# Designing a minibinder against a Hyphomicrobiales chemotaxis protein

The target is a chemotaxis protein from Hyphomicrobiales.

Target sequence: MSLSVQTERPQNSAPFDPDAAAPEAARVQALMVGIADEIFAIDAGLVREIIDPLPPTRVAGARPHLPSVVNVRGAIIPLADLRVRFGLPPRAASPDTRIVVVELTIDGDPVCVGLTADKVHEVTEIRFSEARPMPRVGLAIRPDFVRTLIKWNDQFVIVPDLEAILA

Starting minibinder: MIDFKKEFEDADDEEVRYGGIGIAAAAANGDREITLDEKLVKFLYKLLFGVDLDDKKYRKAYKRALKRYKRYKRRRR

The predicted pose of the binder on its target:
């Protein structure tokens, strides 16, 4: 088992609001997750835990992108299928699959939602002030699910609008 | 123990009925006994089904189920 060499970047006390017209020094810790051929950057401050898949309970009549719940140590957490939400083909079974549990505020209440990811890459520092314009072509994900694109390790990474995706 | 299936079986909307069944099944199949509260149930219905349980057409059935659940929870404690 080899560990990746940690890239150390200077840490700063910067605003963590990625939507603001932030100073160019704004830096945010993000969890990089893979879904299909895309990499998503999720604010690490929203991530409560990353777990191996648990047996889900399918919920009859649920919307297709939220087909089930999972019991995490006594807490019932809805489980989102982001491939379905993005209109992507079904995934093959994989030992890399993880559930990323995020805490969101919905209607003023904190709630947890499990996001099924094909792979979890790493937590790293990114600069949201380096947002790029949305391309008109080549992006499989609906623009209303994307807050912005950023560049990371010479590839584009999607910063998702989780509320829009889960709506 | 509350049987959410029975409480919602005659609801006016199949989405509310099937949602109650799914939530009850999840609660019964956990690794440990869990407590369902009003916020969690309303959240799950809204998120999973797009159903607002505060809507007047579900209000009576939902309030009956919740009252029975609170009574059941109180007796277990």
């Amino acid at each position: 088992m080899s560990l990746s060499v940690q890239t150390e970047r200077p840490q700063n006390s910067a605003p963590f609001d990625p939507d603001a017209a932030a100073p160019e020094a704004a830096r945010v810790q993000a969890l990089m997750v893979g879904i299909a051929d895309e990499i998503f950057a999720i604010d690490a401050g929203l991530v409560r835990e990353i777990i191996d898949p648990l047996p889900p309970t399918r919920v009859a009549g649920a919307r297709p992108h939220l087909p089930s719940v999972v019991n995490v140590r006594g807490a019932i957490i809805p489980l989102a299928d982001l491939r379905v939400r993005f209109g992507l083909p079904p995934r093959a079974a994989s030992p890399d699959t993880r559930i990323v549990v995020v805490e969101l505020t919905i209607d003023g209440d904190p709630v947890c939602v499990g996001l099924t990811a094909d792979k979890v890459h790493e937590v790293t520092e990114i600069r949201f002030s380096e947002a790029r314009p949305m391309p008109r072509v080549g992006l499989a994900i609906r623009p209303d699910f994307v807050r912005t694109l950023i560049k990371w390790n010479d590839q584009f990474v999607i910063v998702p609008d989780l509320e829009a995706i889960l709506a | 123990m509350i049987d959410f299936k029975k409480e919602f079986e005659d609801a006016d909307d199949e989405e509310v009925r099937y949602g109650g069944i799914g939530i009850a099944a999840a609660a019964a199949n956990g690794d440990r006994e869990i407590t369902l509260d009003e916020k969690l149930v309303k959240f799950l219905y809204k998120l999973l089904f797009g159903v607002d349980l505060d809507d007047k057409k579900y209000r009576k059935a939902y309030k009956r189920a919740l009252k029975r659940y609170k009574r059941y929870k109180r007796r277990r404690r």

The structures and binding effects described here may be plausible, but all are computed rather than measured.

## The second helix and nearby positions

What happens when the starting binder takes three substitutions, Leu44 to Tyr, Leu48 to Thr and Gly50 to Tyr? The predicted effect is negative. Originally, Leu44 rests on the target's Pro78, Leu48 lies against its Val59 and Ala62, and Gly50 grazes its Arg63. The variant cannot be placed reliably on the target. Bulky rings and a short polar side chain may fit this surface poorly, though their effects cannot be separated.

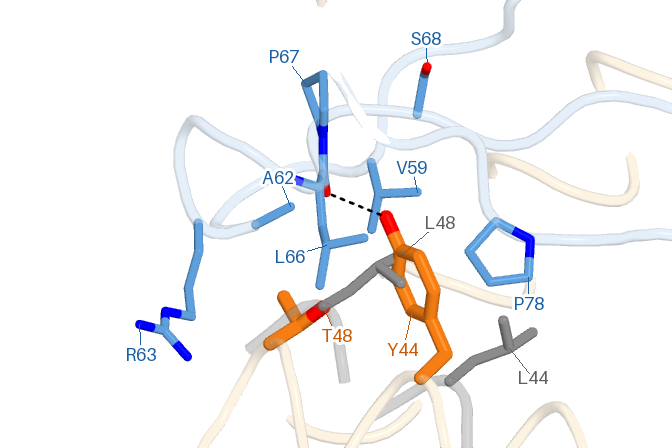
Leu48 to Thr and Leu44 to Tyr near target Val59, Ala62 and Pro78, with old side chains gray, new ones orange and target residues blue. Each close-up shows one of several predicted models, with close polar atoms joined by dashes; the text follows the consensus of the predictions, so the two can differ.

How does the binder respond to Asp31 to Asn with Phe43 to Leu? Predicted binding is essentially unchanged, so the starting design remains the current lead. Leu43 keeps the ring's contacts with target Ile106 and Val111 but trades Pro78 for Asp109, while loop residue 31 loses a faint touch on target Asn71. The binder also shifts, with gains and losses elsewhere that may cancel.

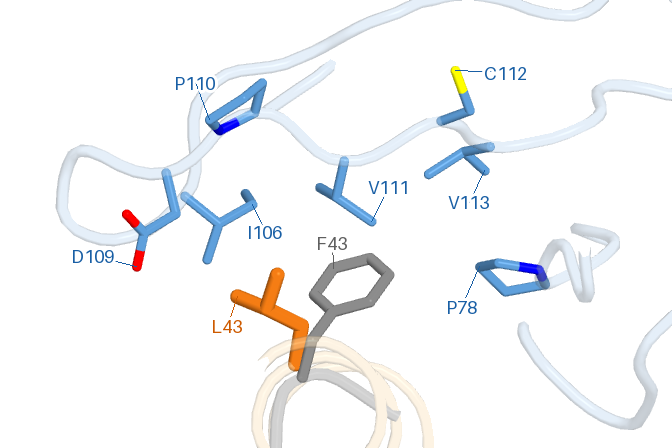
Phe43 to Leu beside target Pro78, Ile106, Asp109 and Val111.

What does Phe49 to Gly do at the end of the binder's second helix? It is predicted to impair binding. The ring covers the target's Val59, Gly61 and Ala62, and without it no dependable binding arrangement emerges. Glycine probably leaves that loop uncovered and may also loosen the helix.

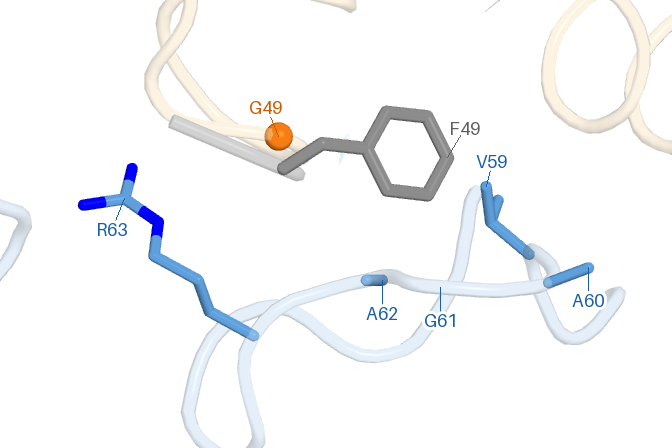
Phe49 to Gly against the target loop from Val59 to Arg63.

What about Ala26 to Lys, Leu47 to Gln and Leu48 to Ser together? This variant is expected to be a weaker binder. In the current lead, Ala26 meets target Thr57 and Val69, Leu47 meets Leu66, Pro78 and Leu166, and Leu48 meets Val59 and Ala62. With all three polar, the binder's placement becomes uncertain, plausibly because these mostly nonpolar partners offer little in exchange for shedding water.

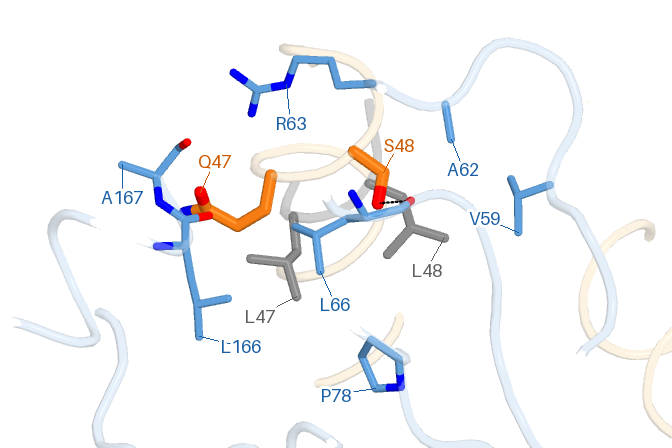
Leu47 to Gln and Leu48 to Ser among target Val59, Leu66, Pro78 and Leu166.

## Around the target's Asp109 and Pro78

Does Lys39 to His in the binder make a difference? The modelled interface fares about the same, and the substitution is not kept. Lysine forms a salt bridge with target Asp109, whereas histidine only leans against it. That charge pair seems to contribute little, as is common where water competes for both partners.

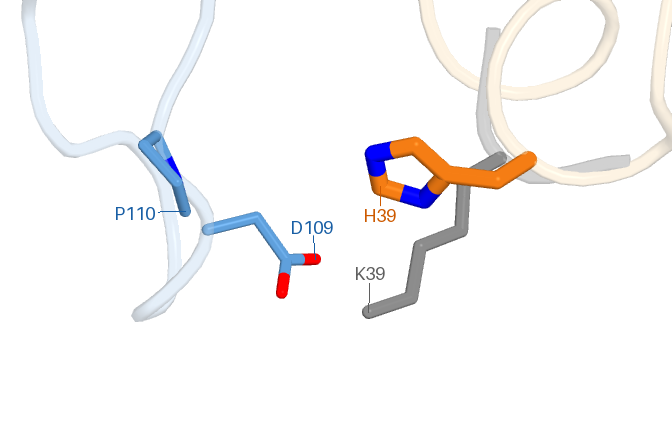
Lys39 to His next to target Asp109 and Pro110.

And Phe43 to His, one turn along the same helix? The modelled interface improves, and this variant becomes the current lead. Histidine gives up target Pro78 but still lies against Ile106 and Val111, and it adds a hydrogen bond to Asp109. The binder's Leu47 also exchanges Pro78 for Ile106. A ring that can donate a hydrogen bond appears well suited to this boundary between nonpolar and acidic surface.

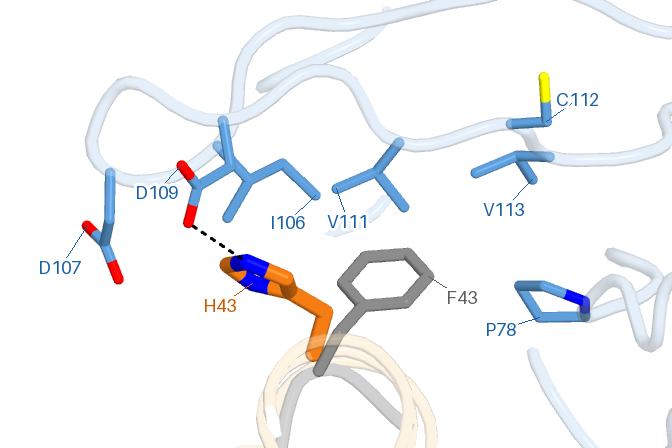
Phe43 to His with target Pro78, Ile106, Asp109 and Val111.

How do the binder's Leu47 to Val and Leu48 to Thr fare? The predicted effect is strongly negative. Between them, the leucines contact target Val59, Ala62, Leu66 and Ile106, and both hydrogen-bond to Arg63 through their backbones. The variant finds no convincing position. Its shorter side chains branch close to the backbone, which could cost both reach and helix stability.

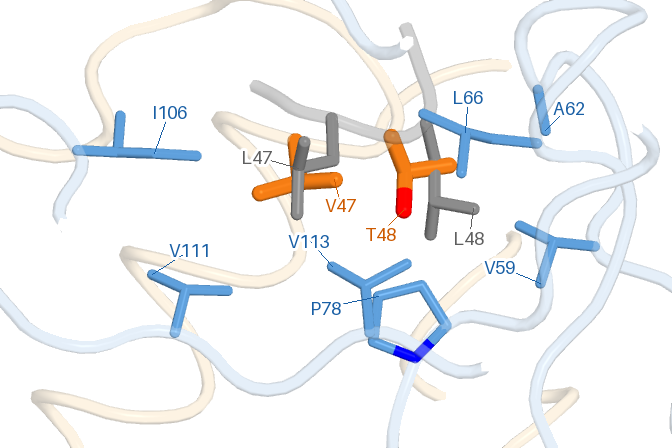
Leu47 to Val and Leu48 to Thr near target Val59, Ala62, Leu66 and Ile106.

What comes of pairing His43 to Trp with Leu47 to Ile? The pair is predicted to impair binding. The binder's Trp43 spreads over target Pro78, Ile106, Val111 and Val113 but lacks the hydrogen bond to Asp109. Ile47 keeps the backbone bond to target Arg63 and the contact with Leu66, swapping Ile106 for Pro78 and Leu166. Either substitution could be responsible, and broader nonpolar contact is evidently no guarantee of a gain.

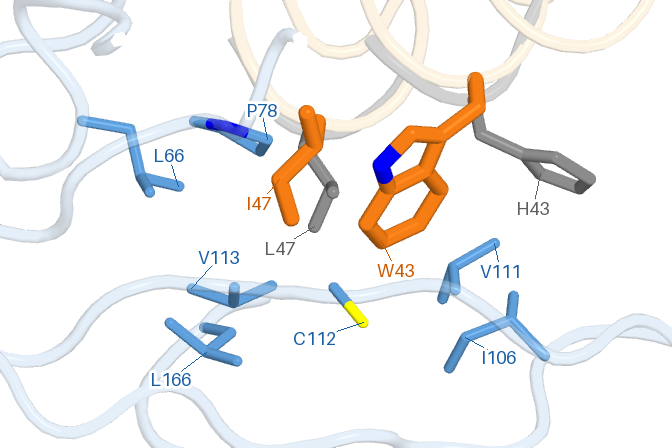
Leu47 to Ile and His43 to Trp among target Leu66, Pro78, Ile106 and Val113.

What if the binder takes His43 to Phe and Leu44 to Ala? The modelled interface deteriorates sharply, leaving no trustworthy bound structure. Phenylalanine cannot make histidine's hydrogen bond to target Asp109, and alanine has little with which to reach Leu44's partner, Pro78. Since the starting design docks with Phe43, the shortening of Leu44 probably contributes, although it is never tested alone.

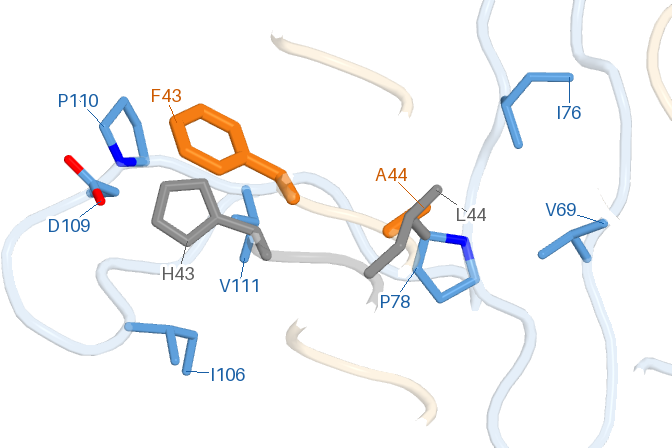
His43 to Phe and Leu44 to Ala beside target Pro78, Ile106 and Asp109.

## The target loop around Val59

Where do Leu36 to Phe and Phe49 to Met take the design? It is expected to be a stronger binder, and both substitutions enter the current lead. Met49 holds on to target Gly61 and Ala62 but releases Val59, and Phe36 loses leucine's contact with target Ile76. Meanwhile, the binder's Ile21 reaches Val59 and its Leu48 reaches Pro78. The benefit may come from this repacking, since the substituted positions themselves only lose contacts.

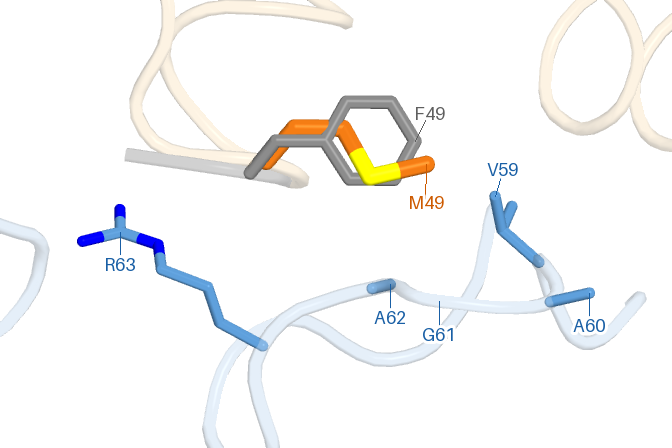
Phe49 to Met over target Val59, Gly61 and Ala62.

What follows from Ala27 to Leu with Met49 to Phe? The predicted effect is negative. The restored ring regains target Val59, but the binder's Ile21 and Ala24 both lose it, and Leu48 parts from target Leu66. Where Ala27 skims target Thr57, Leu27 finds no lasting partner. The losses suggest that the binder's first helix sits less snugly in this combination.

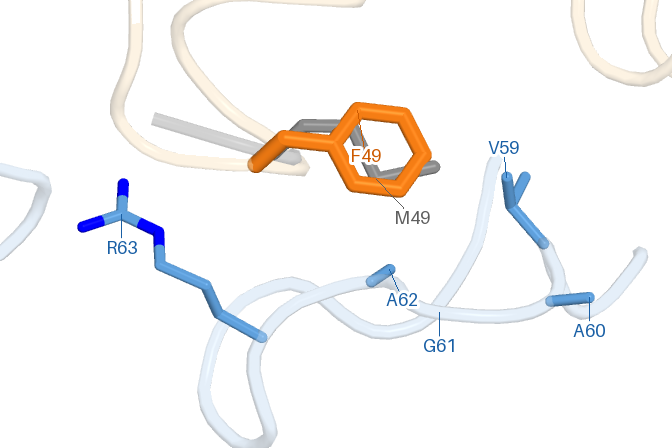
Met49 to Phe beside target Val59, Gly61 and Ala62.

How does Met49 to Phe do alongside Gly22 to Met and Asp54 to Ser? This combination is predicted to improve binding, and all three substitutions are carried forward. Phe49 again reaches target Val59, while binder positions 22 and 54 have no consistent target contact before or after. Elsewhere, the binder's Ala25 meets target Ile76 and its Asn29 hydrogen-bonds to Asn71, though Ile21 loses Val59 and Leu48 loses Pro78. The two companion substitutions may act indirectly, but the contacts do not show how.

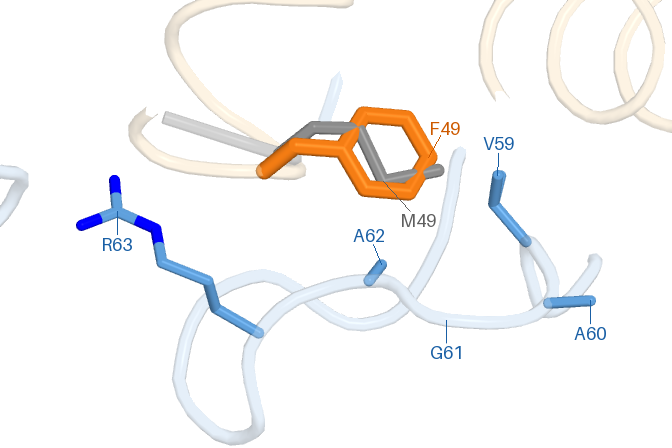
Met49 to Phe along the target stretch from Val59 to Arg63.

## The target's Asp109 and Arg63

What is the effect of Ala27 to Ser with Lys39 to Asn? Predicted binding holds steady, and the current lead stays. The binder's Ser27 brushes target Thr57 just as alanine does, while Asn39 lets go of target Asp109, salt bridge included. Once again, that charge pair looks dispensable.

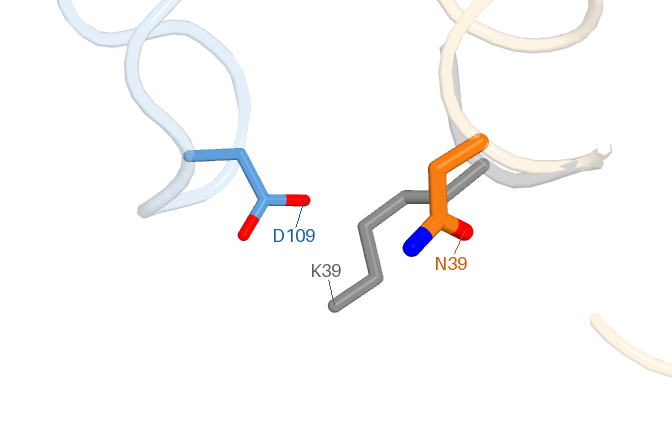
Lys39 to Asn opposite target Asp109.

How does the binder handle Leu48 to Val with Gly50 to Glu? It is expected to be a much weaker binder. Yet Val48 retains the contacts with target Val59 and Ala62 and the backbone hydrogen bond to Arg63, and Glu50 turns a glancing touch on Arg63 into a salt bridge. The contacts do not explain the result. Valine may suit the helix poorly, or the turn after it may need glycine's flexibility.

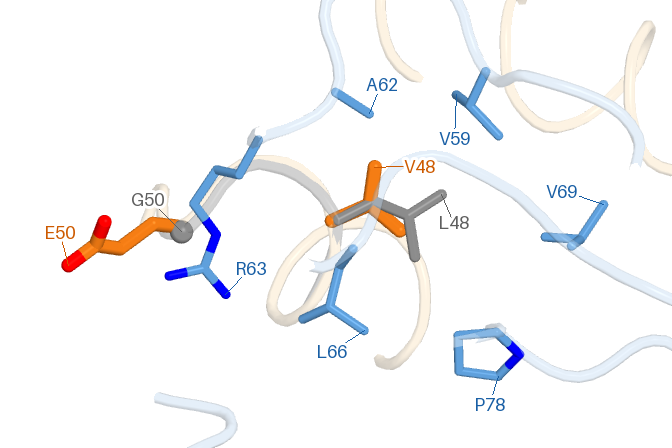
Leu48 to Val and Gly50 to Glu near target Val59, Ala62 and Arg63.

## The binder's amino terminus and helices

Does Met1 to Ile matter at the binder's tip? The predicted effect is neutral, and methionine stays. Met1 lies along target Arg58, Val59 and Ala60, whereas isoleucine makes no persistent contact. Chain ends are often mobile, so their contacts may be worth less than they appear.

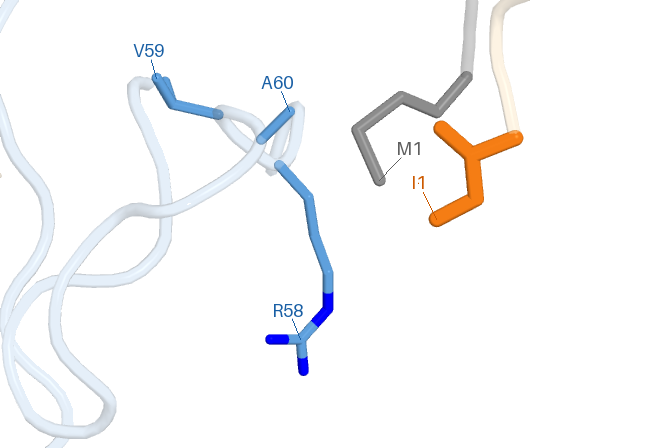
Met1 to Ile by target Arg58, Val59 and Ala60.

What about Leu40 to Lys and Leu47 to Arg in the binder's second helix? The modelled interface deteriorates severely, and the binder has no reliable placement. Leu40 has no regular target partner, but Leu47 nestles against target Leu66 and Ile106. Burying a charge there is the likelier problem, though Lys40 could also disturb the binder's own fold.

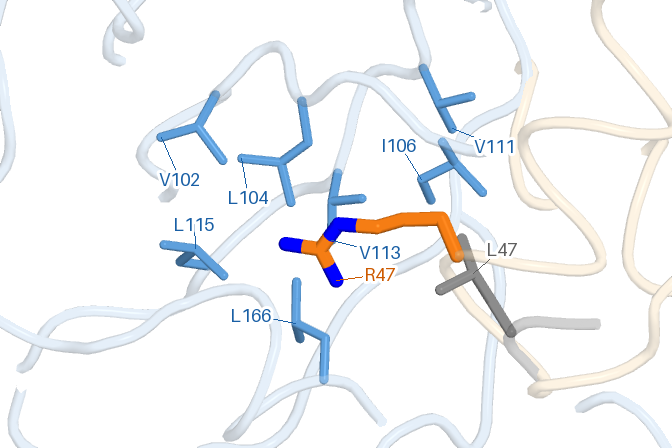
Leu47 to Arg, laid onto the current lead's bound position, near target Leu104, Ile106, Val113 and Leu166.

What do Phe4 to Val and Ala27 to Leu do together? Their predicted effect is positive, and both are kept. The binder's Leu27 now settles against target Thr57, which alanine only skims, and Val4 lightly touches target Ala60, where phenylalanine has no stable contact. Leucine's longer reach may help, but it also appears in an earlier unfavorable variant, so any benefit seems to depend on the surrounding sequence.

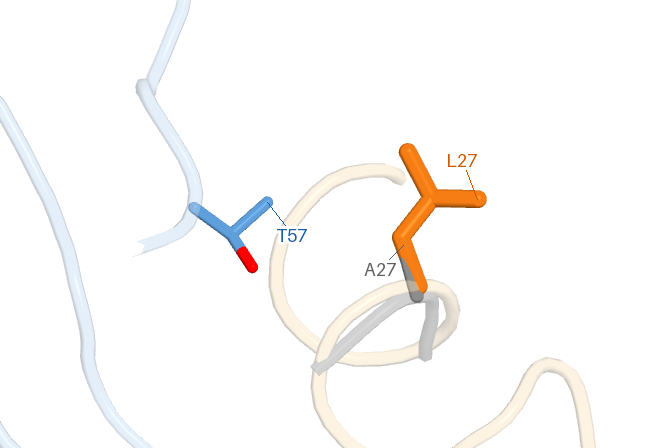
Ala27 to Leu next to target Thr57.

## The interface as a whole

This last variant is the best overall, with a confidently modelled interface, and is expected to be a far stronger binder than the start. It carries Phe4 to Val, Gly22 to Met, Ala27 to Leu, Leu36 to Phe, Phe43 to His and Asp54 to Ser.

Final sequence: MIDVKKEFEDADDEEVRYGGIMIAAALANGDREITFDEKLVKHLYKLLFGVDLSDKKYRKAYKRALKRYKRYKRRRR

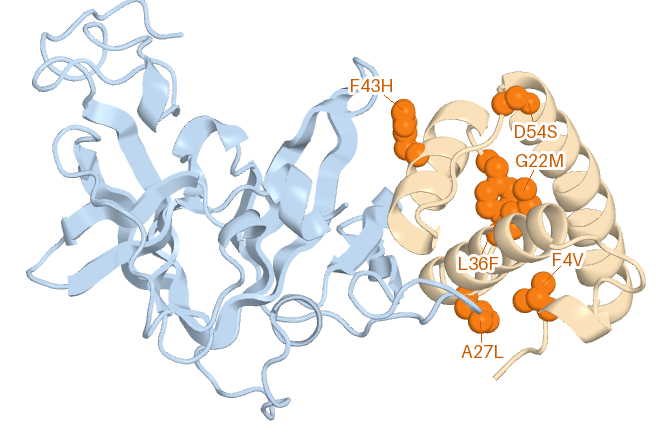
The final complex, with the target pale blue, the binder pale orange and side chains that differ from the start as orange spheres.

The predictions favor a binder whose second helix presents a nonpolar face: Leu44 on target Pro78, Leu47 on Ile106, and Leu48 and Phe49 on the loop around Val59 and Ala62. The backbones of Leu47 and Leu48 also hydrogen-bond to target Arg63. At binder position 43 they favor histidine, the only gain traced to a single substitution, which combines packing against target Ile106 and Val111 with a hydrogen bond to Asp109.

The binder's first helix adds nonpolar support, with Ala24, Ala25 and Leu27 on target Val59, Ile76 and Thr57, respectively, and a backbone hydrogen bond from Ala28 to Asn71. Its Lys46, on the second helix, pairs with target Asp107 but is untested, while Lys39 and Met1 appear replaceable.

The predictions disfavor stripping the side chain from binder position 49, where phenylalanine or methionine can serve. They also disfavor variants with polar, charged or beta-branched residues at 47 and 48, or with replacements for Leu44 or Gly50, although those warnings all rest on combined substitutions.